Q: The target is the GerMN domain-containing protein from Micromonosporaceae, and the binder is a minibinder of 71 residues.
Target sequence: MRRVLPLVPLLLLAGCGIPLDDAPREPDNPRPYRSGTAPAPGVGSAVERLCLVKDDRIVRVQRRLPTTRTAPEQLADLFGGPNAAEQADGYTSALTGGLPAPRLTMDGAAAVVEIGDWTAHGARSDQVLAFGQIVCTLTTRPEVGTVEFTSGGEPISVPRADLSLSDRPLTIVDYDELIT
Starting binder: SVLRRIREFIQHYIEIVNWFRNTDEEDQQQPVSTEEERRQRERRRQRRIRLAQRQLRKLRRRFIQFLRDVQ

Backbone model:
């Protein structure tokens, strides 16, 4: 303690630009008004898993579908957001609001997601949840071991759930504390 | 080493602060034209604050535990 005390006060003074005392909770809950069509019937033997947001946490949901989705189709379904039944249950998505559909390629067990100039769009505050939703969703697939992100074909660093930056392939573990 | 661990704590702290600052500045620079848009921006800001505060509290707890372990 004594020899490290000069460094400790800097960390304990954390919050320059970030309030450390939490404000009262926002009393108004956002309502998902972006209902799609009525939920598809639960008919079909294929199951699709998507990771949506509820109460600032990433939550897995299931859909029953007539046919098995490919990984690109699963990702497109994720970007489409919650269906009406899911919205009624309080699910939202950090991936809505004009984000371009990403290109997905598989390199062995790595799912490579090309997001283009994604960081220039208006979903800034939800970026950790957005990346977490993608990693959570794709890693439901047995053929996907890791997820990587590119912009303009170049690897990018993305935030983990602990808000550290990662320049390595991501797994569900990197977002575990946000997942319920 | 002790110094390596301290450097890692400082680096993680810097990453949290930079994440908050960068995302907050970009969100606040977005033009808003309706009251609903202003409320949505404020809700996103409050979520951002909650996420950063959670990680800073965790980092502080881990750092305090580290200091106990080196004594």
Everything said here about structure and binding comes from computation; none of it was measured in an experiment. The first step makes two substitutions in helix 2 of the binder, R47S+L67W. Could you say whether the pair is a favourable change for binding the target?

A: No, unfavourable by the prediction, so the starting design remains the best design so far. In that design, the binder's R47 forms salt bridges with the target's D56 and D126 and packs against L129. S47 keeps only a hydrogen bond to D56. W67 still rests on the target's V4, as L67 did. Elsewhere, the binder's E26 loses its salt bridge with the target's R124. A likely reason is that serine, small and uncharged, can't replace arginine's charge pairing with two acidic residues, though L67W came along with it and isn't cleared.

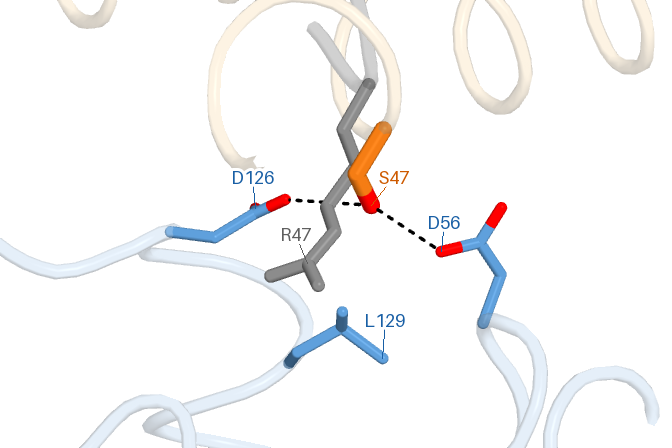
Close-up of R47S, with the old side chain in gray, the new one in orange and the target's D56, D126 and L129 in blue. Throughout, dashed lines are the polar contacts of just the one model drawn; the discussion ignores those that don't recur across predictions.

Q: The next step combines D27E, near the end of helix 1, with Q55N in helix 2. Can D27E+Q55N be regarded as beneficial for engagement of the target?

A: No, the pair is predicted to be detrimental, and neither substitution is kept. Q55 packs on the target's D162 and L163 and hydrogen-bonds to E177. N55 keeps the packing but trades the E177 bond for one to the backbone of A161. At the other site, E27 packs on the target's S125, which D27 only grazes. Asparagine is shorter than glutamine, which may be why E177 is lost. As the two changes were made together, the blame can't be assigned for certain.

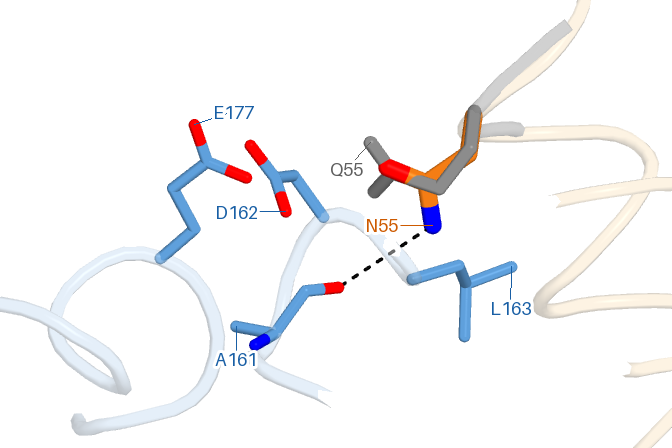
Close-up of Q55N, showing the target's A161, D162, L163 and E177.

Q: Now F9V in helix 1 and E42R in helix 2. True or false: with F9V+E42R, the binder no longer binds the target as well as the best design so far.

A: False; it is predicted to bind about equally well. With no gain to carry forward, the best design so far is unchanged. Neither F9 nor E42 has a steady contact with the target. V9 packs on the target's L11, and R42 forms a salt bridge with the target's E26, as opposite charges allow. However, the binder's R50 now sits close to the target's R25, a pairing of like charges. That may offset some of the gain, but the contacts don't settle why the total comes out level.

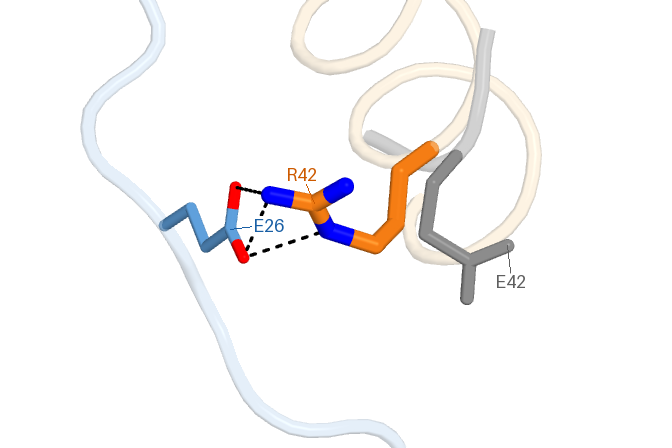
Close-up of E42R, with the target's E26.

Q: Next is H12R in helix 1 with K58R in helix 2. Rate H12R+K58R: helps, hurts, or neutral?

A: Hurts, according to the prediction, and the pair is dropped. H12 hydrogen-bonds to the backbone of the target's D162 and packs on D162 and S164. R12 keeps the bond and the contact with D162 but loses S164. R58 holds the same salt bridge with the target's E177 that K58 had, as expected when one positive charge replaces another. The whole binder also shifts in the model: I16 comes away from the target's L163, and W19 from P159. Those lost nonpolar contacts probably matter, but the step doesn't show which substitution causes the shift.

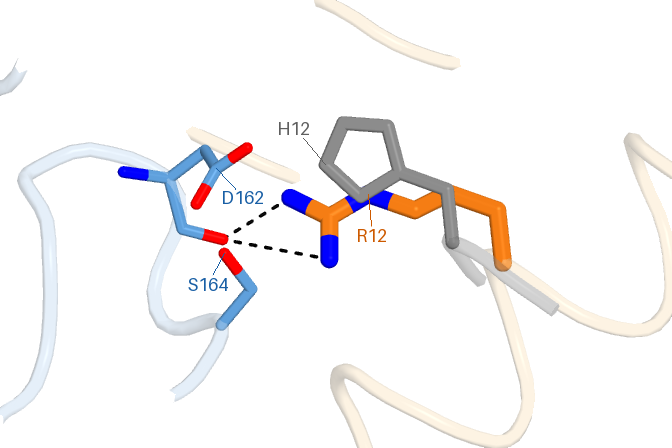
Close-up of H12R, with the target's D162 and S164.

Q: A single substitution follows, T23S, toward the end of helix 1. Could you give me your best estimate of whether it strengthens, weakens or preserves binding to the target?

A: Strengthens, by this computed estimate, so S23 is carried forward in the best design so far. The contacts hardly explain it. T23 lies at the edge of the interface, just touching the target's R124, and S23 just touches S125 instead. Serine keeps the hydroxyl group and sheds a methyl, so it is a little smaller, but nothing in the model shows how that helps.

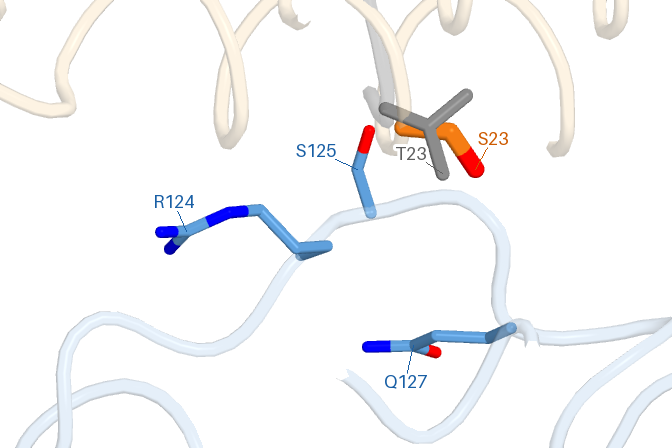
Close-up of T23S, with the target's R124, S125 and Q127.

Q: With S23 in place, the next step tries I16M and N22E, both in helix 1. Could you say whether I16M+N22E is a favourable change for binding the target?

A: No, it is predicted to be unfavourable, and the best design so far keeps I16 and N22. I16 packs on the target's L163, and M16 does the same, since both side chains are nonpolar. Neither N22 nor E22 makes a steady contact. The recorded loss is elsewhere: the binder's L56 no longer packs on the target's I18. That may contribute, but the contacts don't show which substitution is responsible.

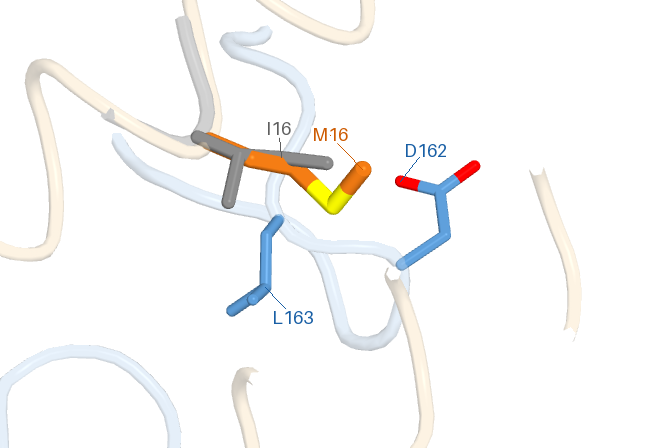
Close-up of I16M, with the target's D162 and L163.

Q: Two more changes in helix 1: I10Y and W19M. Can I10Y+W19M be regarded as beneficial for engagement of the target?

A: No, it is predicted to be strongly detrimental, and both are rejected. W19 packs on the target's V128, P159 and L163, while M19 keeps only P159. I10 packs on the target's L11, and Y10 has no steady contact at all. The likely reason is the loss of nonpolar contact at both positions, including that of a large aromatic ring. The step can't say how much each one costs.

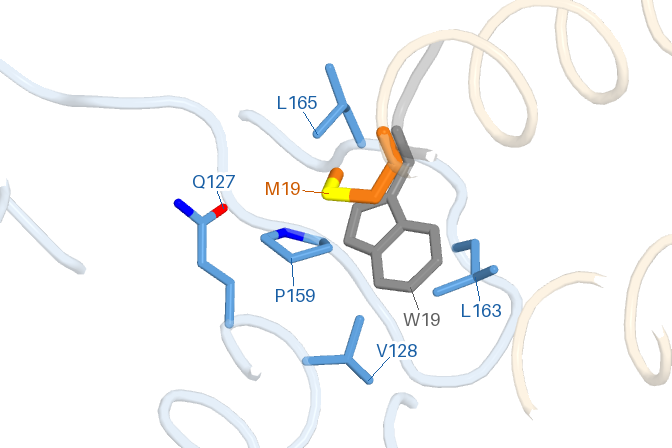
Close-up of W19M, with the target's Q127, V128, P159, L163 and L165.

Q: Now S23T, which restores the original residue in helix 1, together with Q55I in helix 2. True or false: with S23T+Q55I, the binder no longer binds the target as well as the best design so far.

A: True, it is predicted to bind far less well, so S23 and Q55 both stay. The model no longer places the binder reliably, so the new residues' contacts can't be read. Before the change, Q55 packs on the target's D162 and L163 and hydrogen-bonds to E177. Isoleucine's side chain can't form that hydrogen bond, which is a plausible part of the loss. T23 was also in the starting design, where the model was readable, so Q55I probably carries much of the damage, though the two might act together.

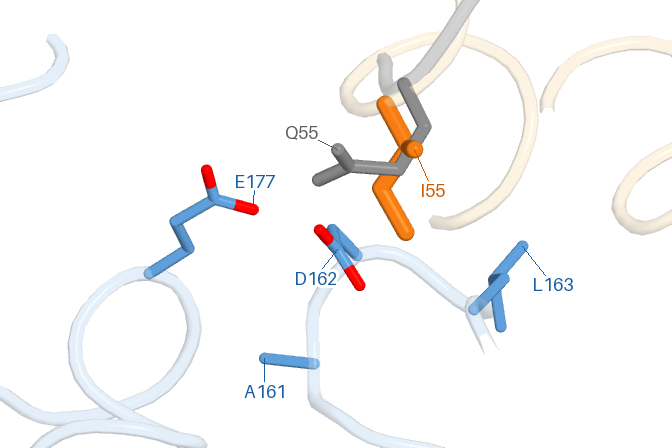
Close-up of Q55I, with the target's A161, D162, L163 and E177.

Q: Position 55 comes up again, this time as Q55H, along with Y13W in helix 1. Rate Y13W+Q55H: helps, hurts, or neutral?

A: Hurts, and by a large margin in the prediction, so neither is adopted. In the best design so far, Y13 hydrogen-bonds to the backbone of the target's A14 and G15, and Q55 has its usual contacts with D162, L163 and E177. Once again the binder can't be placed with confidence, so there are no new contacts to compare. Tryptophan is aromatic like tyrosine but lacks the hydroxyl, which may cost something at 13. The effect of histidine at 55 can't be separated from that.

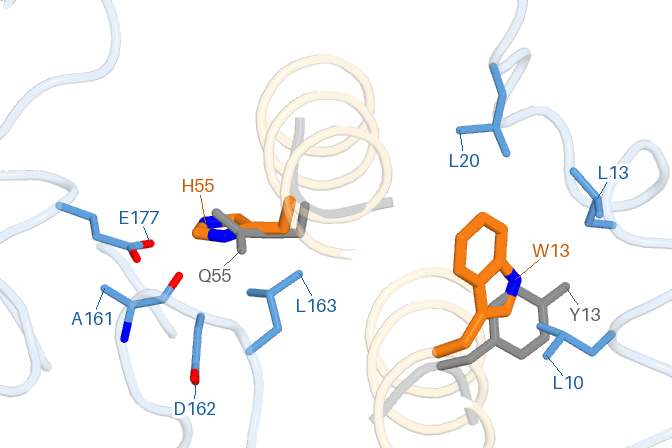
Close-up of Y13W and Q55H, with the target's L10, L13, L20, A161, D162, L163 and E177.

Q: Next, H12N in helix 1 with R54Q in helix 2. Could you give me your best estimate of whether H12N+R54Q strengthens, weakens or preserves binding to the target?

A: Weakens, and heavily, by this computed estimate; H12 and R54 remain. H12's hydrogen bond to the backbone of D162 and its packing on D162 and S164 all vanish, as N12 has no steady contact with the target. R54 sits near the target's R57, like charge beside like charge, and Q54 just brushes that residue. Two contacts appear elsewhere: the binder's Q30 packs on the target's R124, and Q55 hydrogen-bonds to the backbone of A161. They evidently don't make up the difference. Removing a like-charge pair would be expected to help, so the loss at 12 is the likelier cause, but the step doesn't prove it.

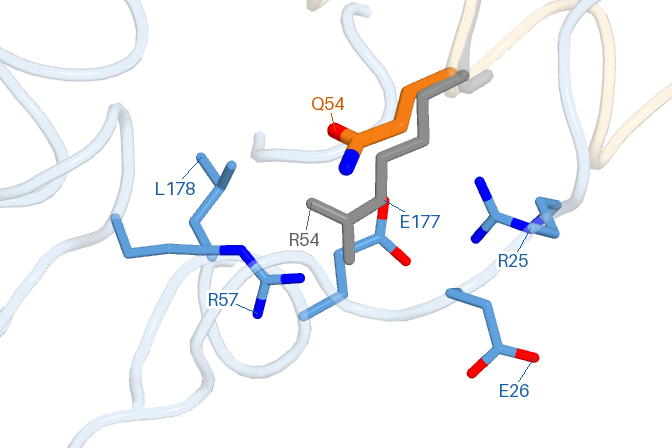
Close-up of R54Q, with the target's R25, E26, R57, E177 and L178.

Q: Back in helix 1, the next step is I6E with I16V. Could you say whether I6E+I16V is a favourable change for binding the target?

A: Neutral, neither favourable nor harmful in the prediction, so the best design so far is left as it was. I6 packs on the target's V4, and the charged E6 gives up that contact. V16 stays against L163, still nonpolar though smaller. L56 loses its contact with the target's L20, while Y13 gains a hydrogen bond to the backbone of L13 and R44 packs on D126. The gains may balance the losses, which would suggest that the contact at position 6 is not essential.

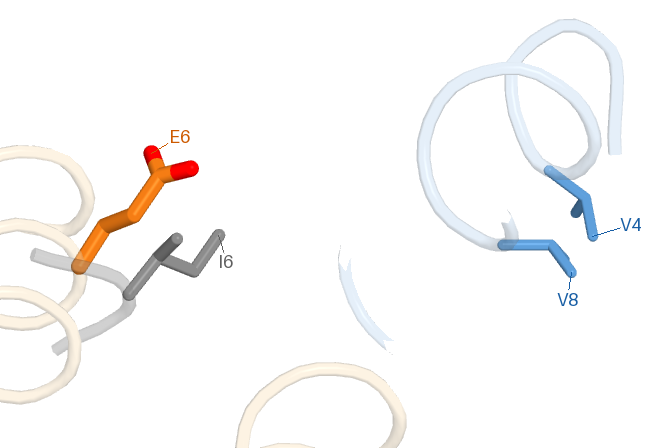
Close-up of I6E, with the target's V4 and V8.

Q: Now E26A, late in helix 1, with R43H in helix 2. Can E26A+R43H be regarded as beneficial for engagement of the target?

A: Yes, it is predicted to be beneficial, and A26 and H43 both join S23 in the best design so far. Just before this step, the binder's E26 packs on the target's T119 and hydrogen-bonds to Q127. A26 gives up both and packs on R124. Neither R43 nor H43 has a steady contact. On paper a hydrogen bond has been lost, so the contacts don't explain the improvement, and the two substitutions can't be told apart.

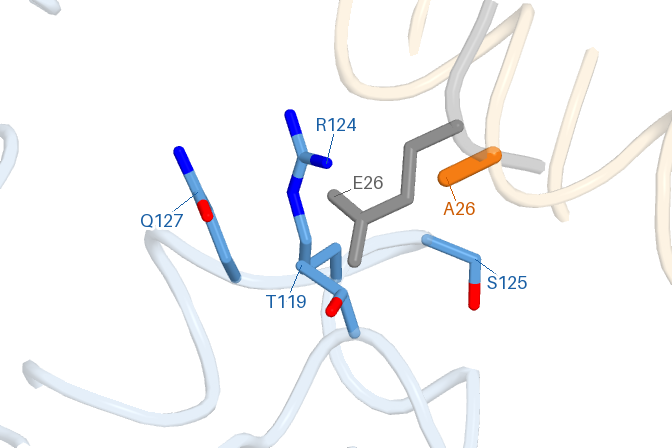
Close-up of E26A, with the target's T119, R124, S125 and Q127.

Q: The next step joins F20Y and N22E, both in helix 1. True or false: with F20Y+N22E, the binder no longer binds the target as well as the best design so far.

A: False; it is predicted to bind better now, and Y20 and E22 are carried forward. F20 packs on the target's I18, while Y20 packs on G17, I18 and P19. Tyrosine keeps the aromatic ring and adds a hydroxyl, so it can hold the old contact and reach a little further. N22 only skims the target's R124, and E22 has no steady contact. Elsewhere, H43 from the previous step now hydrogen-bonds to the target's D56. The wider packing at 20 is a reasonable explanation, but N22E isn't tested apart from it.

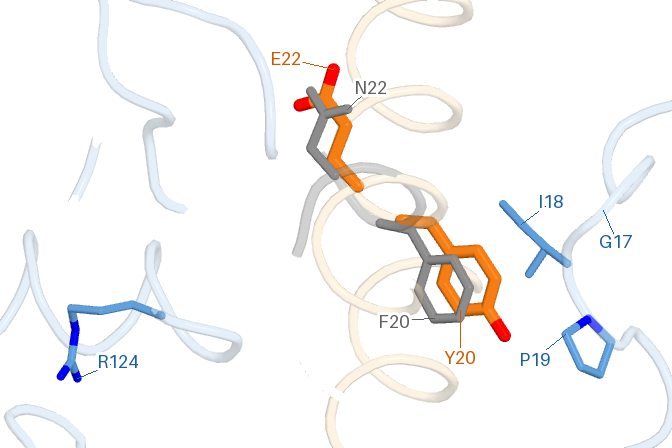
Close-up of F20Y and N22E, with the target's G17, I18, P19 and R124.

Q: Next comes R39K alone, in helix 2. Rate R39K: helps, hurts, or neutral?

A: Neutral, by the prediction, so R39 stays. Neither side chain has a steady contact with the target, and both are positively charged. A swap this mild, away from the interface, would be expected to change little.

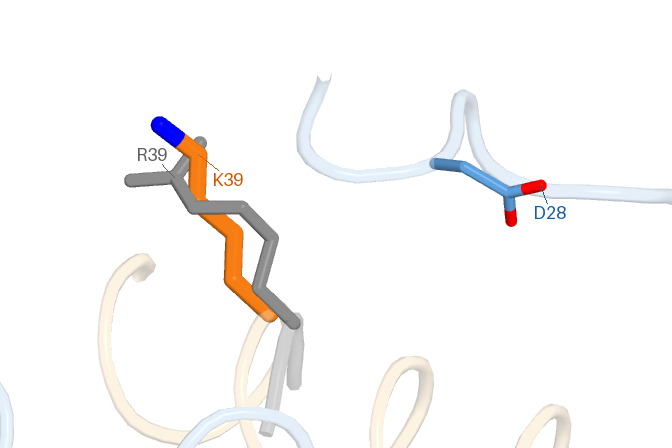
Close-up of R39K, with the target's D28.

Q: I16M returns, now paired with V17R, also in helix 1. Could you give me your best estimate of whether I16M+V17R strengthens, weakens or preserves binding to the target?

A: Preserves it, by this computed estimate, and the best design so far doesn't change. M16 again packs on L163, as I16 does. V17 has only a light touch on the target's C16 and I18, and R17 loses it. S23 now packs on S125, while F63 lets go of L11. These small shifts may cancel out, and M16 looks tolerable in this setting.

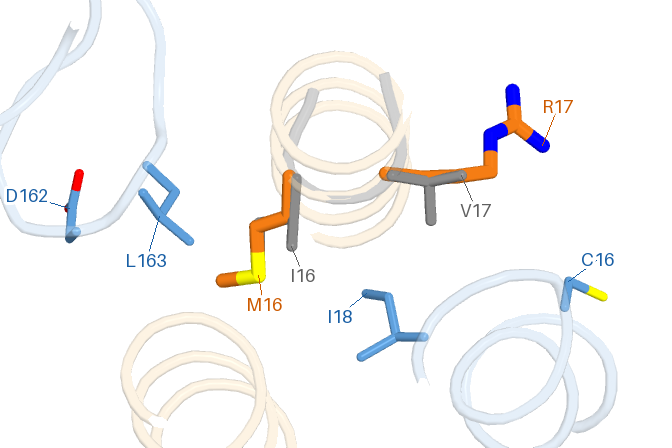
Close-up of I16M and V17R, with the target's C16, I18, D162 and L163.

Q: Which design is the best overall, and how does it compare with the start?

A: It is the one reached with F20Y+N22E, which also carries T23S, E26A and R43H. It is predicted to bind far better than the starting design, and its modelled interface is confident.
Final binder: SVLRRIREFIQHYIEIVNWYRESDEADQQQPVSTEEERRQREHRRQRRIRLAQRQLRKLRRRFIQFLRDVQ

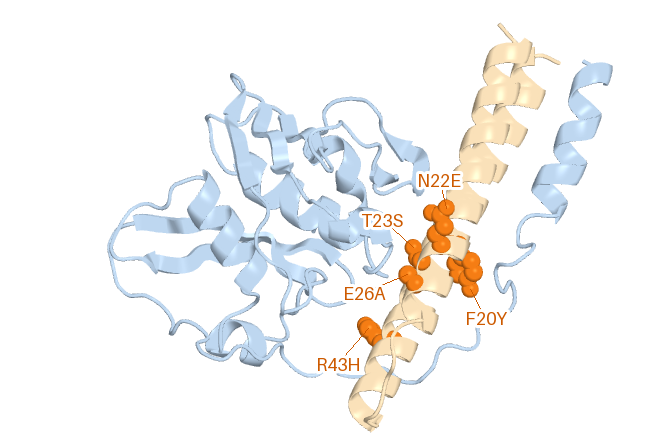
The whole final complex, with the target in pale blue, the binder in pale orange and the side chains that differ from the start as orange spheres.

Q: What, then, does this target want from a binder?

A: The predictions favor a nonpolar face on both helices. In helix 1, W19 covers the target's V128, P159 and L163, and I10 packs on L7. Replacing both together is predicted to be very costly. Position 16 needs a nonpolar side chain against L163: isoleucine, valine and methionine all keep that contact, though methionine's results depend on its partner. In helix 2, F63 and L67 pack on the nonpolar start of the target. Position 20 suits an aromatic residue, with tyrosine touching more of the target than phenylalanine does.

Around that face, polar groups need matching partners. R47 and R50 answer the target's acidic D56, R47 also pairs with D126, and K58 pairs with E177, where arginine keeps the salt bridge too. H12 and Q55 bond to D162's backbone and to E177 respectively. Every step that changes either one is predicted to be worse, though always with a second substitution alongside.

What to avoid, then, is giving up the charge at 47, the contacts at 12 and 55, or the broad nonpolar surface at 19. The edge is more forgiving: serine at 23 is favored on its own, while alanine at 26 and histidine at 43 are supported only as a pair. Position 39 accepts either positive residue.